Interviewer: What is the target?

Designer: It is an HPt domain-containing protein from Erythrobacteraceae, possibly just one domain of it. We address a mostly helical surface with a nanobody. All structures and binding effects here are predicted, not measured.

Interviewer: The target sequence is: MKGRPPVDDPIEEETDPELRALFEQRRQASLDAVDAALASHSIDAEQKQEIAELLHQVTGVAAYFGEADLGERCRVDERRLLQSADQQETRQLLEMLRPRLAGCETPPS

The starting nanobody is: QVQLVESGGGLVQPGGSLRLSCAASGFTSDLALMAWFRQAPGKEREGVSWLFTNFDYATYVDSVKDRFTISRHNANNTVYLQMNMLKPEDTAIYYCAAPRYVESPDLNTGPYYWGQGTQVTVSS

A model of the two together, with the target as the first chain:
């Protein structure tokens, strides 16, 4: 166990419900924005910017809630989304991102 | 290339106030987390306050709650620690910290990038 101070325990995941709620709210907002973009006929620059900013917010804290894989995906996809001009590439990126935001387990193969 | 530079430490009487500053440079993007730690003589470095900048959310260890306030400058990666109602037990070297992103970080242990520290001494 690393040199954790014995007198004051500064943060524990289970004792900071407000931070967890903020994280879950931004994760859900990201999912909602992705779903809206995938339902659109054409994904425009405004939708891409909105999603990228939401992913940026998730990236910064996801690992502290045991969601490091989600955080890494959000970090990479934020940049790819802002650089993509191709509708098919953009849709494929969002389709791959969506289940990680939703927290869906992959079906048994 | 990454640098954190603390300032604002000094000698103050019990009940007094100090404001610490930390200028962060060399980071490729805005930091999602900045923190203050402190190390008293003969003790291990311990967390004091954390600012989650994307959420505008701050948290504190119990011993400084309601006395210390962490904040940041909106235009850059400068973070502040306003310390009020200072007590002799707040005497320590205060360090600014920024995360070194890894797969399994911990708010108490990091890993972090660290500044050089600034001394705060509370004595009558």
């Amino acid at each position: 166990m690393k040199g954790r101070p014995p007198v004051d325990d500064p943060i524990e995941e289970e004792t900071d419900p407000e931070l967890r709620a903020l994280f879950e709210q931004r994760r859900q907002a990201s999912l909602d924005a992705v779903d809206a973009a995938l339902a659109s006929h054409s994904i425009d620059a405004e939708q891409k910017q909105e999603i990228a900013e939401l992913l940026h917010q998730v990236t910064g804290v996801a690992a502290y809630f045991g969601e490091a894989d989600l955080g890494e995906r959000c970090r990479v996809d934020e940049r790819r989304l802002l650089q993509s001009a191709d509708q098919q590439e953009t849709r494929q990126l969002l389709e791959m991102l969506r289940p990680r935001l939703a927290g869906c387990e992959t079906p048994p193969s | 290339q990454v640098q954190l530079v603390e300032s604002g430490g000094g000698l103050v009487q019990p009940g007094g106030s100090l404001r610490l500053s930390c200028a962060a440079s060399g980071f490729t993007s805005d930091l999602a987390l900045m923190a203050w730690f402190r190390q008293a003589p003969g003790k291990e470095r311990e967390g004091v306050s954390w600012l989650f900048t994307n959420f505008d959310y701050a948290t504190y260890v119990d011993s400084v709650k309601d006395r210390f306030t962490i904040s940041r400058h909106n235009a850059n990666n400068t973070v502040y620690l306003q310390m009020n109602m200072l007590k002799p037990e707040d005497t320590a070297i205060y360090y600014c910290a920024a995360p070194r992103y890894v797969e399994s970080p911990d708010l108490n242990t990091g890993p972090y990038y660290w500044g050089q520290g600034t001394q705060v001494t509370v004595s009558s």

Where do they meet?

Designer: Numbering runs sequentially along each chain, without an antibody scheme. The target offers one helical stretch with E18, L19, L22, F23 and R26, another with H56, Q57, G60, V61, A63 and Y64, and also R75 and the loop residue D16. The starting design, our first parent, reaches the site with all three CDR loops.

Interviewer: What does Y57→Q do in CDR2?

Designer: The binder's Y57 hydrogen-bonds to target D16 and packs against D16, E18, L19 and L22. With glutamine, predicted binding is much weaker, and no reliable pose emerges. Glutamine can still hydrogen-bond, so the missing ring is the likely problem.

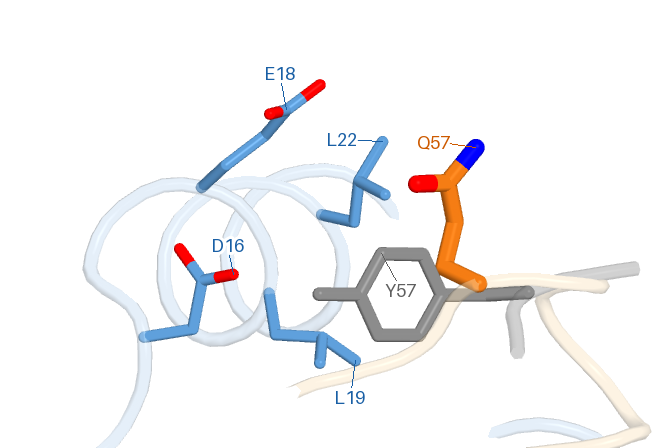
Y57→Q beside target D16, E18, L19 and L22, with the old side chain gray, the new one orange and target residues blue. Throughout, dashed lines are the polar contacts of just the one model drawn; the text follows the consensus of the predictions, so the two can differ.

Interviewer: How about F52→I, Y57→N and L107→W together?

Designer: Besides Y57, this replaces F52, which rests on target L19 and V61, and L107, which rests on target I11 and Y64. The modelled interaction gets far weaker, with no dependable placement. Three contact residues change at once, so none can be singled out.

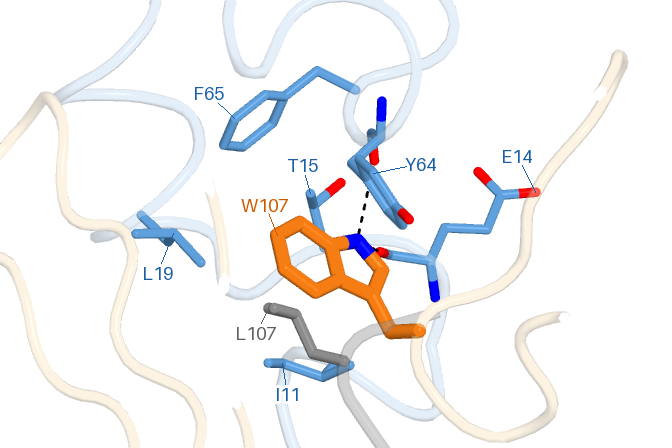
L107→W with target I11, E14, T15, L19, Y64 and F65.

Interviewer: And V102→L in CDR3?

Designer: V102 has no consistent target contact in this parent. The mutation is expected to hurt, and the pose becomes uncertain. The contacts don't explain why.

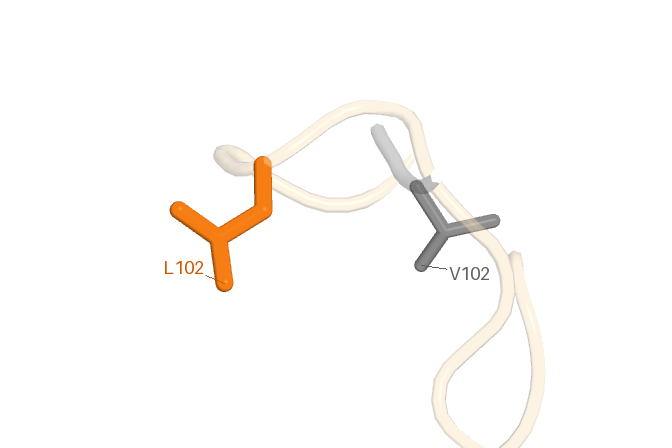
V102→L overlaid on the parent's pose, with no target residue near enough to draw.

Interviewer: What if Y57→F comes with V102→F and N108→D?

Designer: Y57 lies against target D16 and its neighbors, V102 has no regular partner, and N108 grazes target P10 and I11. This variant is predicted to bind far more weakly and has no convincing pose. Phenylalanine keeps the ring and drops the hydroxyl, but with two other mutations present, we can't blame the hydroxyl.

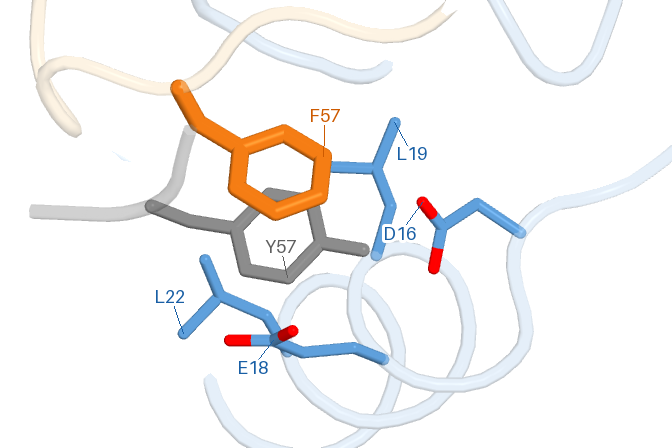
Y57→F with target D16, E18, L19 and L22.

Interviewer: What about Y57→L alone?

Designer: It replaces the tyrosine that bonds to target D16 and covers L19 and L22. Predicted binding is much weaker, again without a trustworthy pose. Hydrophobicity alone seems insufficient, perhaps because leucine lacks a ring's reach and flat face.

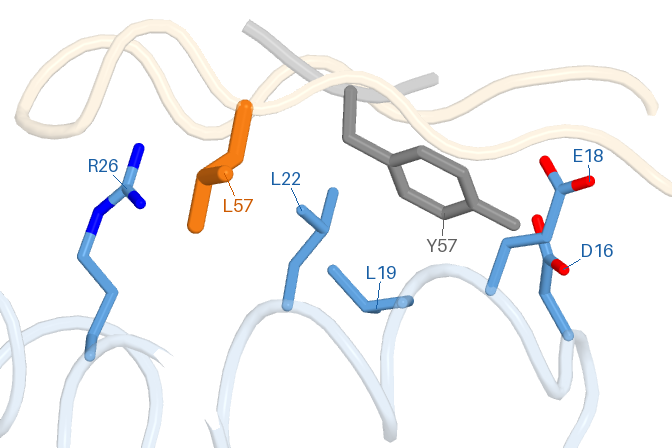
Y57→L with target D16, E18, L19, L22 and R26.

Interviewer: How do N54→I, D106→S and L107→F fare?

Designer: N54 brushes target H56 and Q57, D106 brushes Y64, and L107 packs on I11 and Y64. The modelled interaction is about unchanged, so the parent stays. I54 now meets target Q57 and V61, F107 meets L19 and Y64, and S106 still only skims Y64. The binder's F52 loses target V61, so gains and losses may cancel.

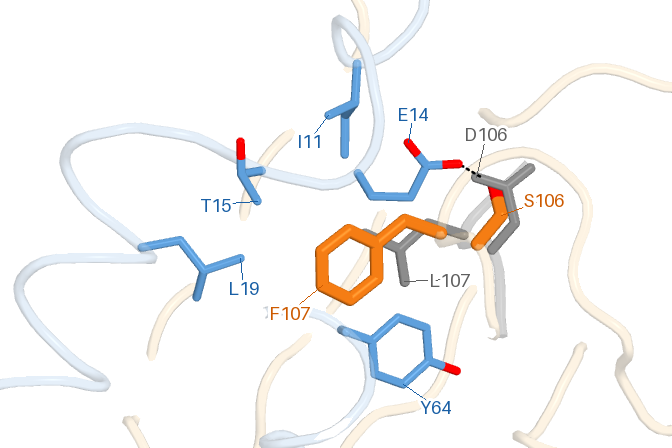
L107→F and D106→S with target I11, E14, T15, L19 and Y64.

Interviewer: And N54→R with T59→D and T109→M?

Designer: N54 lightly touches target H56 and Q57, the binder's T59 lightly touches target I11 and D16, and T109 has no steady contact. The combination is expected to hurt. In a shifted pose, R54 and the binder's D30 hydrogen-bond to target H56, while M109 stays uninvolved. However, D59 puts a negative charge near target D16, and the binder's L33 and P105 leave Y64. Repulsion and lost packing may outweigh the new bonds.

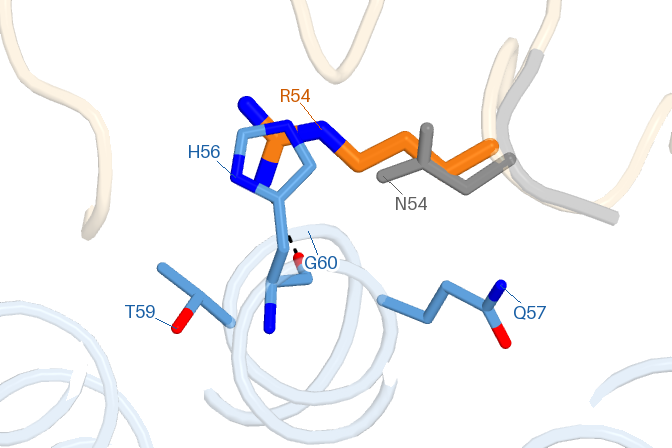
N54→R with target H56, Q57, T59 and G60.

Interviewer: What happens with S29→P, T53→V and R100→K?

Designer: None of these binder residues, one in each CDR, touches the target consistently. Predicted binding is stronger, and this variant becomes the parent. The pose shifts and P29 just reaches target R75, while V53 and K100 have no steady partner. Those contacts explain little. Loop shape may matter, since proline restricts the backbone, but no single mutation can take the credit.

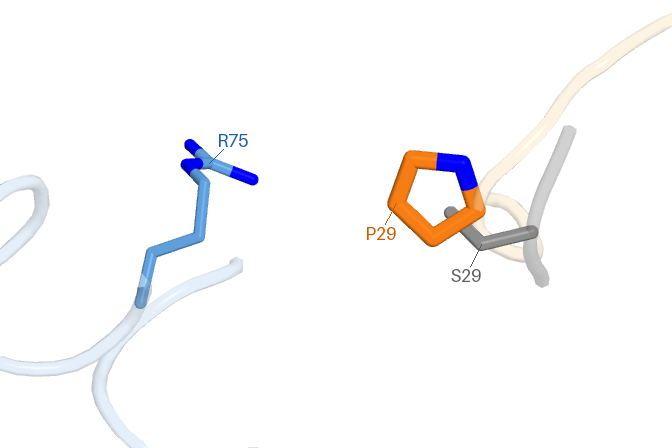
S29→P with target R75.

Interviewer: On that parent, what does L107→T do?

Designer: Here L107 packs against target Y64. With threonine, the modelled interaction gets much weaker. The nanobody adopts a different pose, in which T107 has no stable contact. A shorter, more polar side chain probably covers the tyrosine ring poorly.

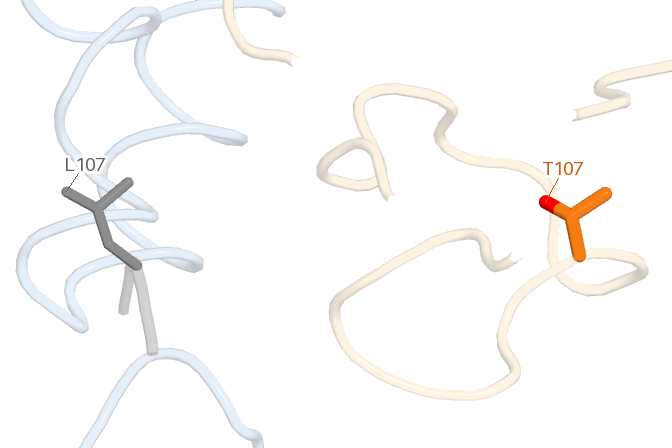
L107→T with the parent overlaid on the variant's pose and no target residue near enough to draw.

Interviewer: How about L33→R, F55→N and N108→S?

Designer: L33 rests on target Y64, and N108 now grazes target K2. F55 sits among target L19, L22, F23, R26 and V61. The variant is predicted to bind much more weakly, with no reliable pose. Putting charged or polar groups on two largely nonpolar patches is a plausible cause, though their effects can't be separated.

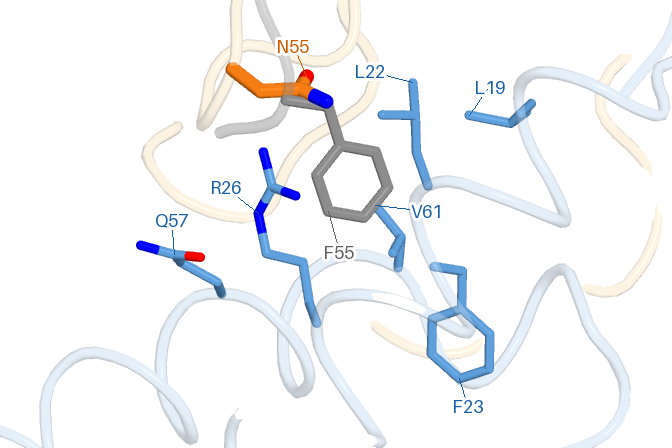
F55→N overlaid on the parent's pose, with target L19, L22, F23, R26, Q57 and V61.

Interviewer: And A32→T, N54→H and P105→M?

Designer: A32 lies on target G60, N54 on Q57, and P105 on A63 and Y64. Predicted binding is weaker. The pose moves, and H54 packs on target H56 and Q57, but T32 only skims H56 and M105 only skims A63. The binder's L33 also loses Y64. Glycine and alanine leave the target's backbone exposed, so larger partners may prevent a close approach.

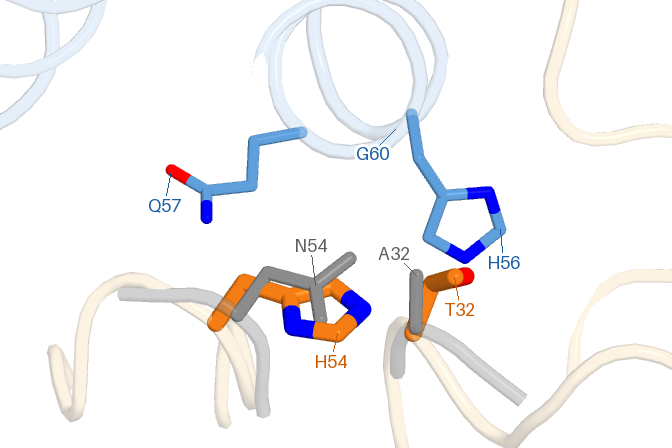
N54→H and A32→T with target H56, Q57 and G60.

Interviewer: What does F55→Y do?

Designer: It adds a hydroxyl to the ring nestled among target L19, L22, F23, R26 and V61. That is expected to hurt. Y55 keeps those contacts and hydrogen-bonds to the backbone of target Q57, and the binder's F52 gains Y64. But the pose shifts, bringing the binder's E103 near target E72, both negative. That repulsion, or the cost of burying a hydroxyl, may exceed the bond's value.

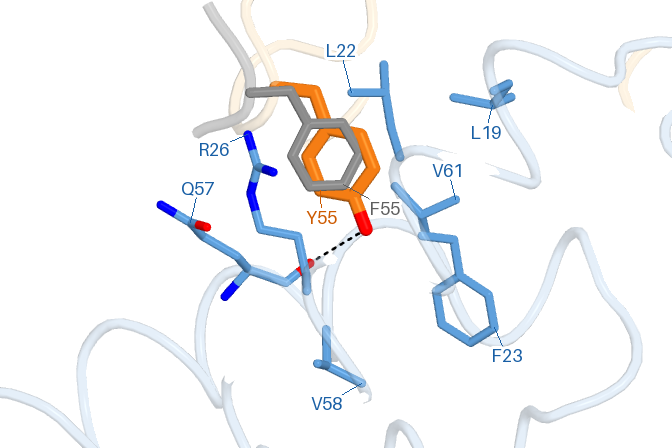
F55→Y with target L19, L22, F23, R26, Q57, V58 and V61.

Interviewer: What about Y57→W?

Designer: Y57 still bonds to target D16 and packs on D16, E18, L19 and L22. With tryptophan, predicted binding is about the same, and the parent is kept. W57 preserves the packing in a shifted pose, although D16 loses its hydrogen bonds from binder positions 57 and 59. Alongside the glutamine and leucine variants, this suggests that a broad aromatic surface matters more than the bond itself.

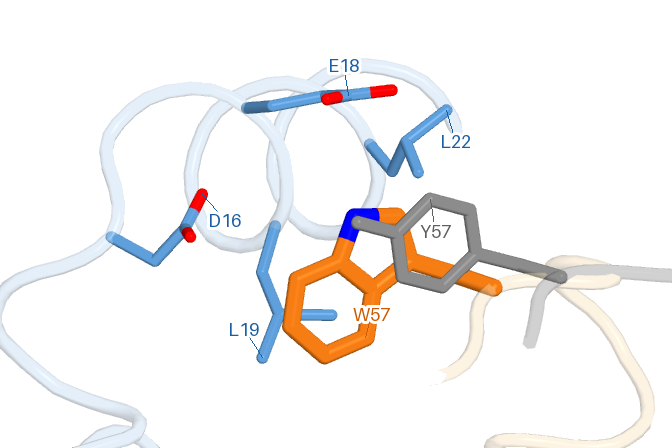
Y57→W with target D16, E18, L19 and L22.

Interviewer: And P105→F?

Designer: P105 sits against target A63 and Y64. The modelled interaction gets far weaker. F105 finds no lasting contact, and the pose shifts, adding a hydrogen bond from the binder's S63 to target D8. Proline probably supplies a compact fit or a loop bend that phenylalanine cannot, which also fits the variant containing methionine here.

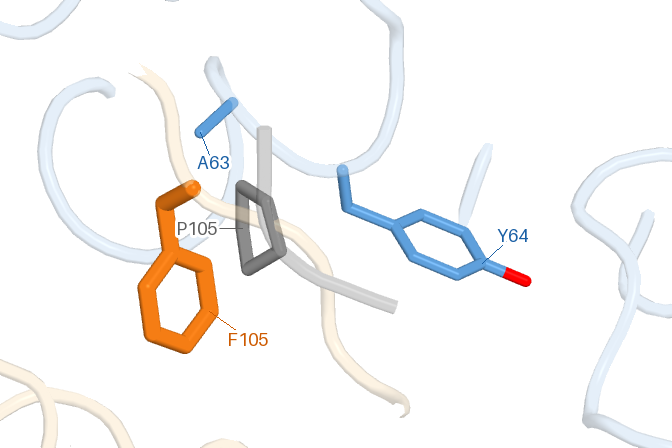
P105→F with target A63 and Y64.

Interviewer: What does P99→A do?

Designer: P99, early in CDR3, only grazes target Y64. The variant is predicted to bind more tightly and becomes the parent. A99 makes no steady contact, but the pose adjusts. The binder's D30 backbone bonds to target H56, F52 gains Y64, and Y101 gains G60. Meanwhile, the binder's L33 loses Y64, Y57 loses L22, and P105 loses A63. The effect looks indirect, as removing proline may let CDR3 settle differently.

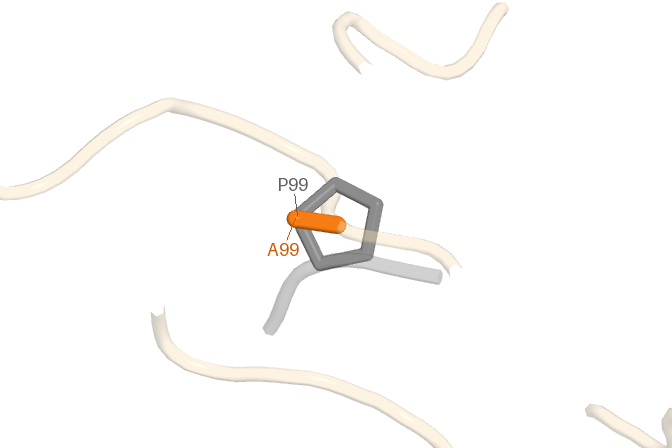
P99→A with the parent overlaid on the variant's pose and no target residue near enough to draw.

Interviewer: And K100→E?

Designer: K100 now brushes target G60. Reversing its charge leaves the modelled interaction essentially unchanged, so the parent stays. E100 makes the same light contact, suggesting that charge matters little here.

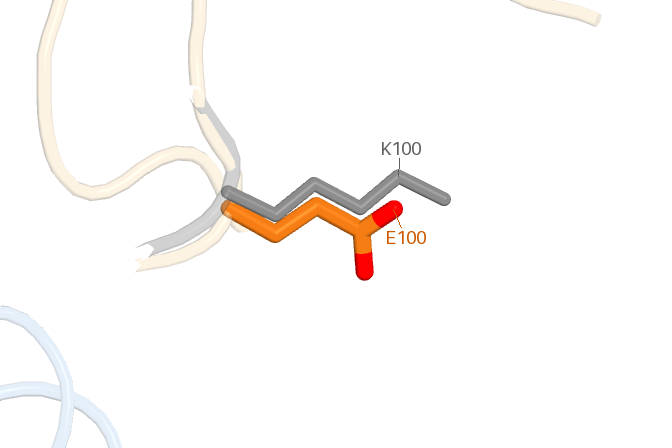
K100→E, with no target residue near enough to draw.

Interviewer: Which design comes out best overall?

Designer: The one carrying S29→P, T53→V, R100→K and P99→A. Its predicted binding is much stronger than the starting design's, though the interface is modelled with only moderate confidence.

Its sequence is: QVQLVESGGGLVQPGGSLRLSCAASGFTPDLALMAWFRQAPGKEREGVSWLFVNFDYATYVDSVKDRFTISRHNANNTVYLQMNMLKPEDTAIYYCAAAKYVESPDLNTGPYYWGQGTQVTVSS

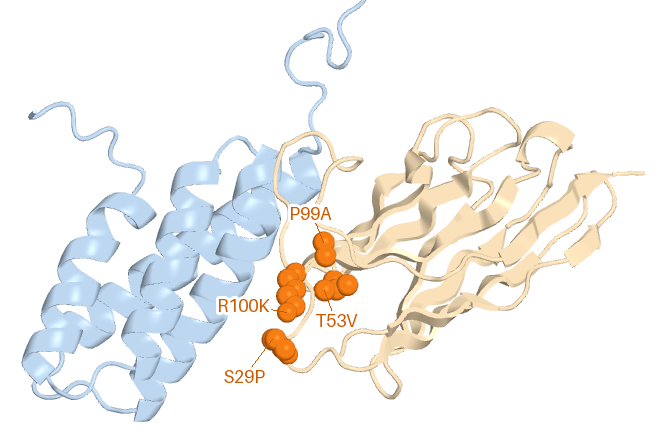
The final complex, with the target pale blue, the binder pale orange and side chains that differ from the start as orange spheres.

Interviewer: So what does this target want from a binder?

Designer: The predictions favor an aromatic CDR2. They prefer phenylalanine to tyrosine at binder position 55, against the patch around target L19, F23 and V61, and tyrosine or tryptophan at 57, beside target D16, E18 and L19. The binder's F52 spans target L19, V61 and Y64.

In CDR3, they favor proline at 105 and a sizeable hydrophobic residue such as leucine at 107, both on target Y64. V102 ends up packing on target V61 and Y64, with a backbone-to-backbone hydrogen bond to G60, which the binder's small A32 and Y101 also contact. Alanine is preferred to proline at 99, a reminder that residues with little direct contact can still matter.

The predictions argue against glutamine or leucine at binder position 57, added bulk at 102 or 105, and threonine at 107. More tentatively, they discourage acidic groups near target D16 or E72, and new hydrogen bonds that come at the expense of packing on Y64.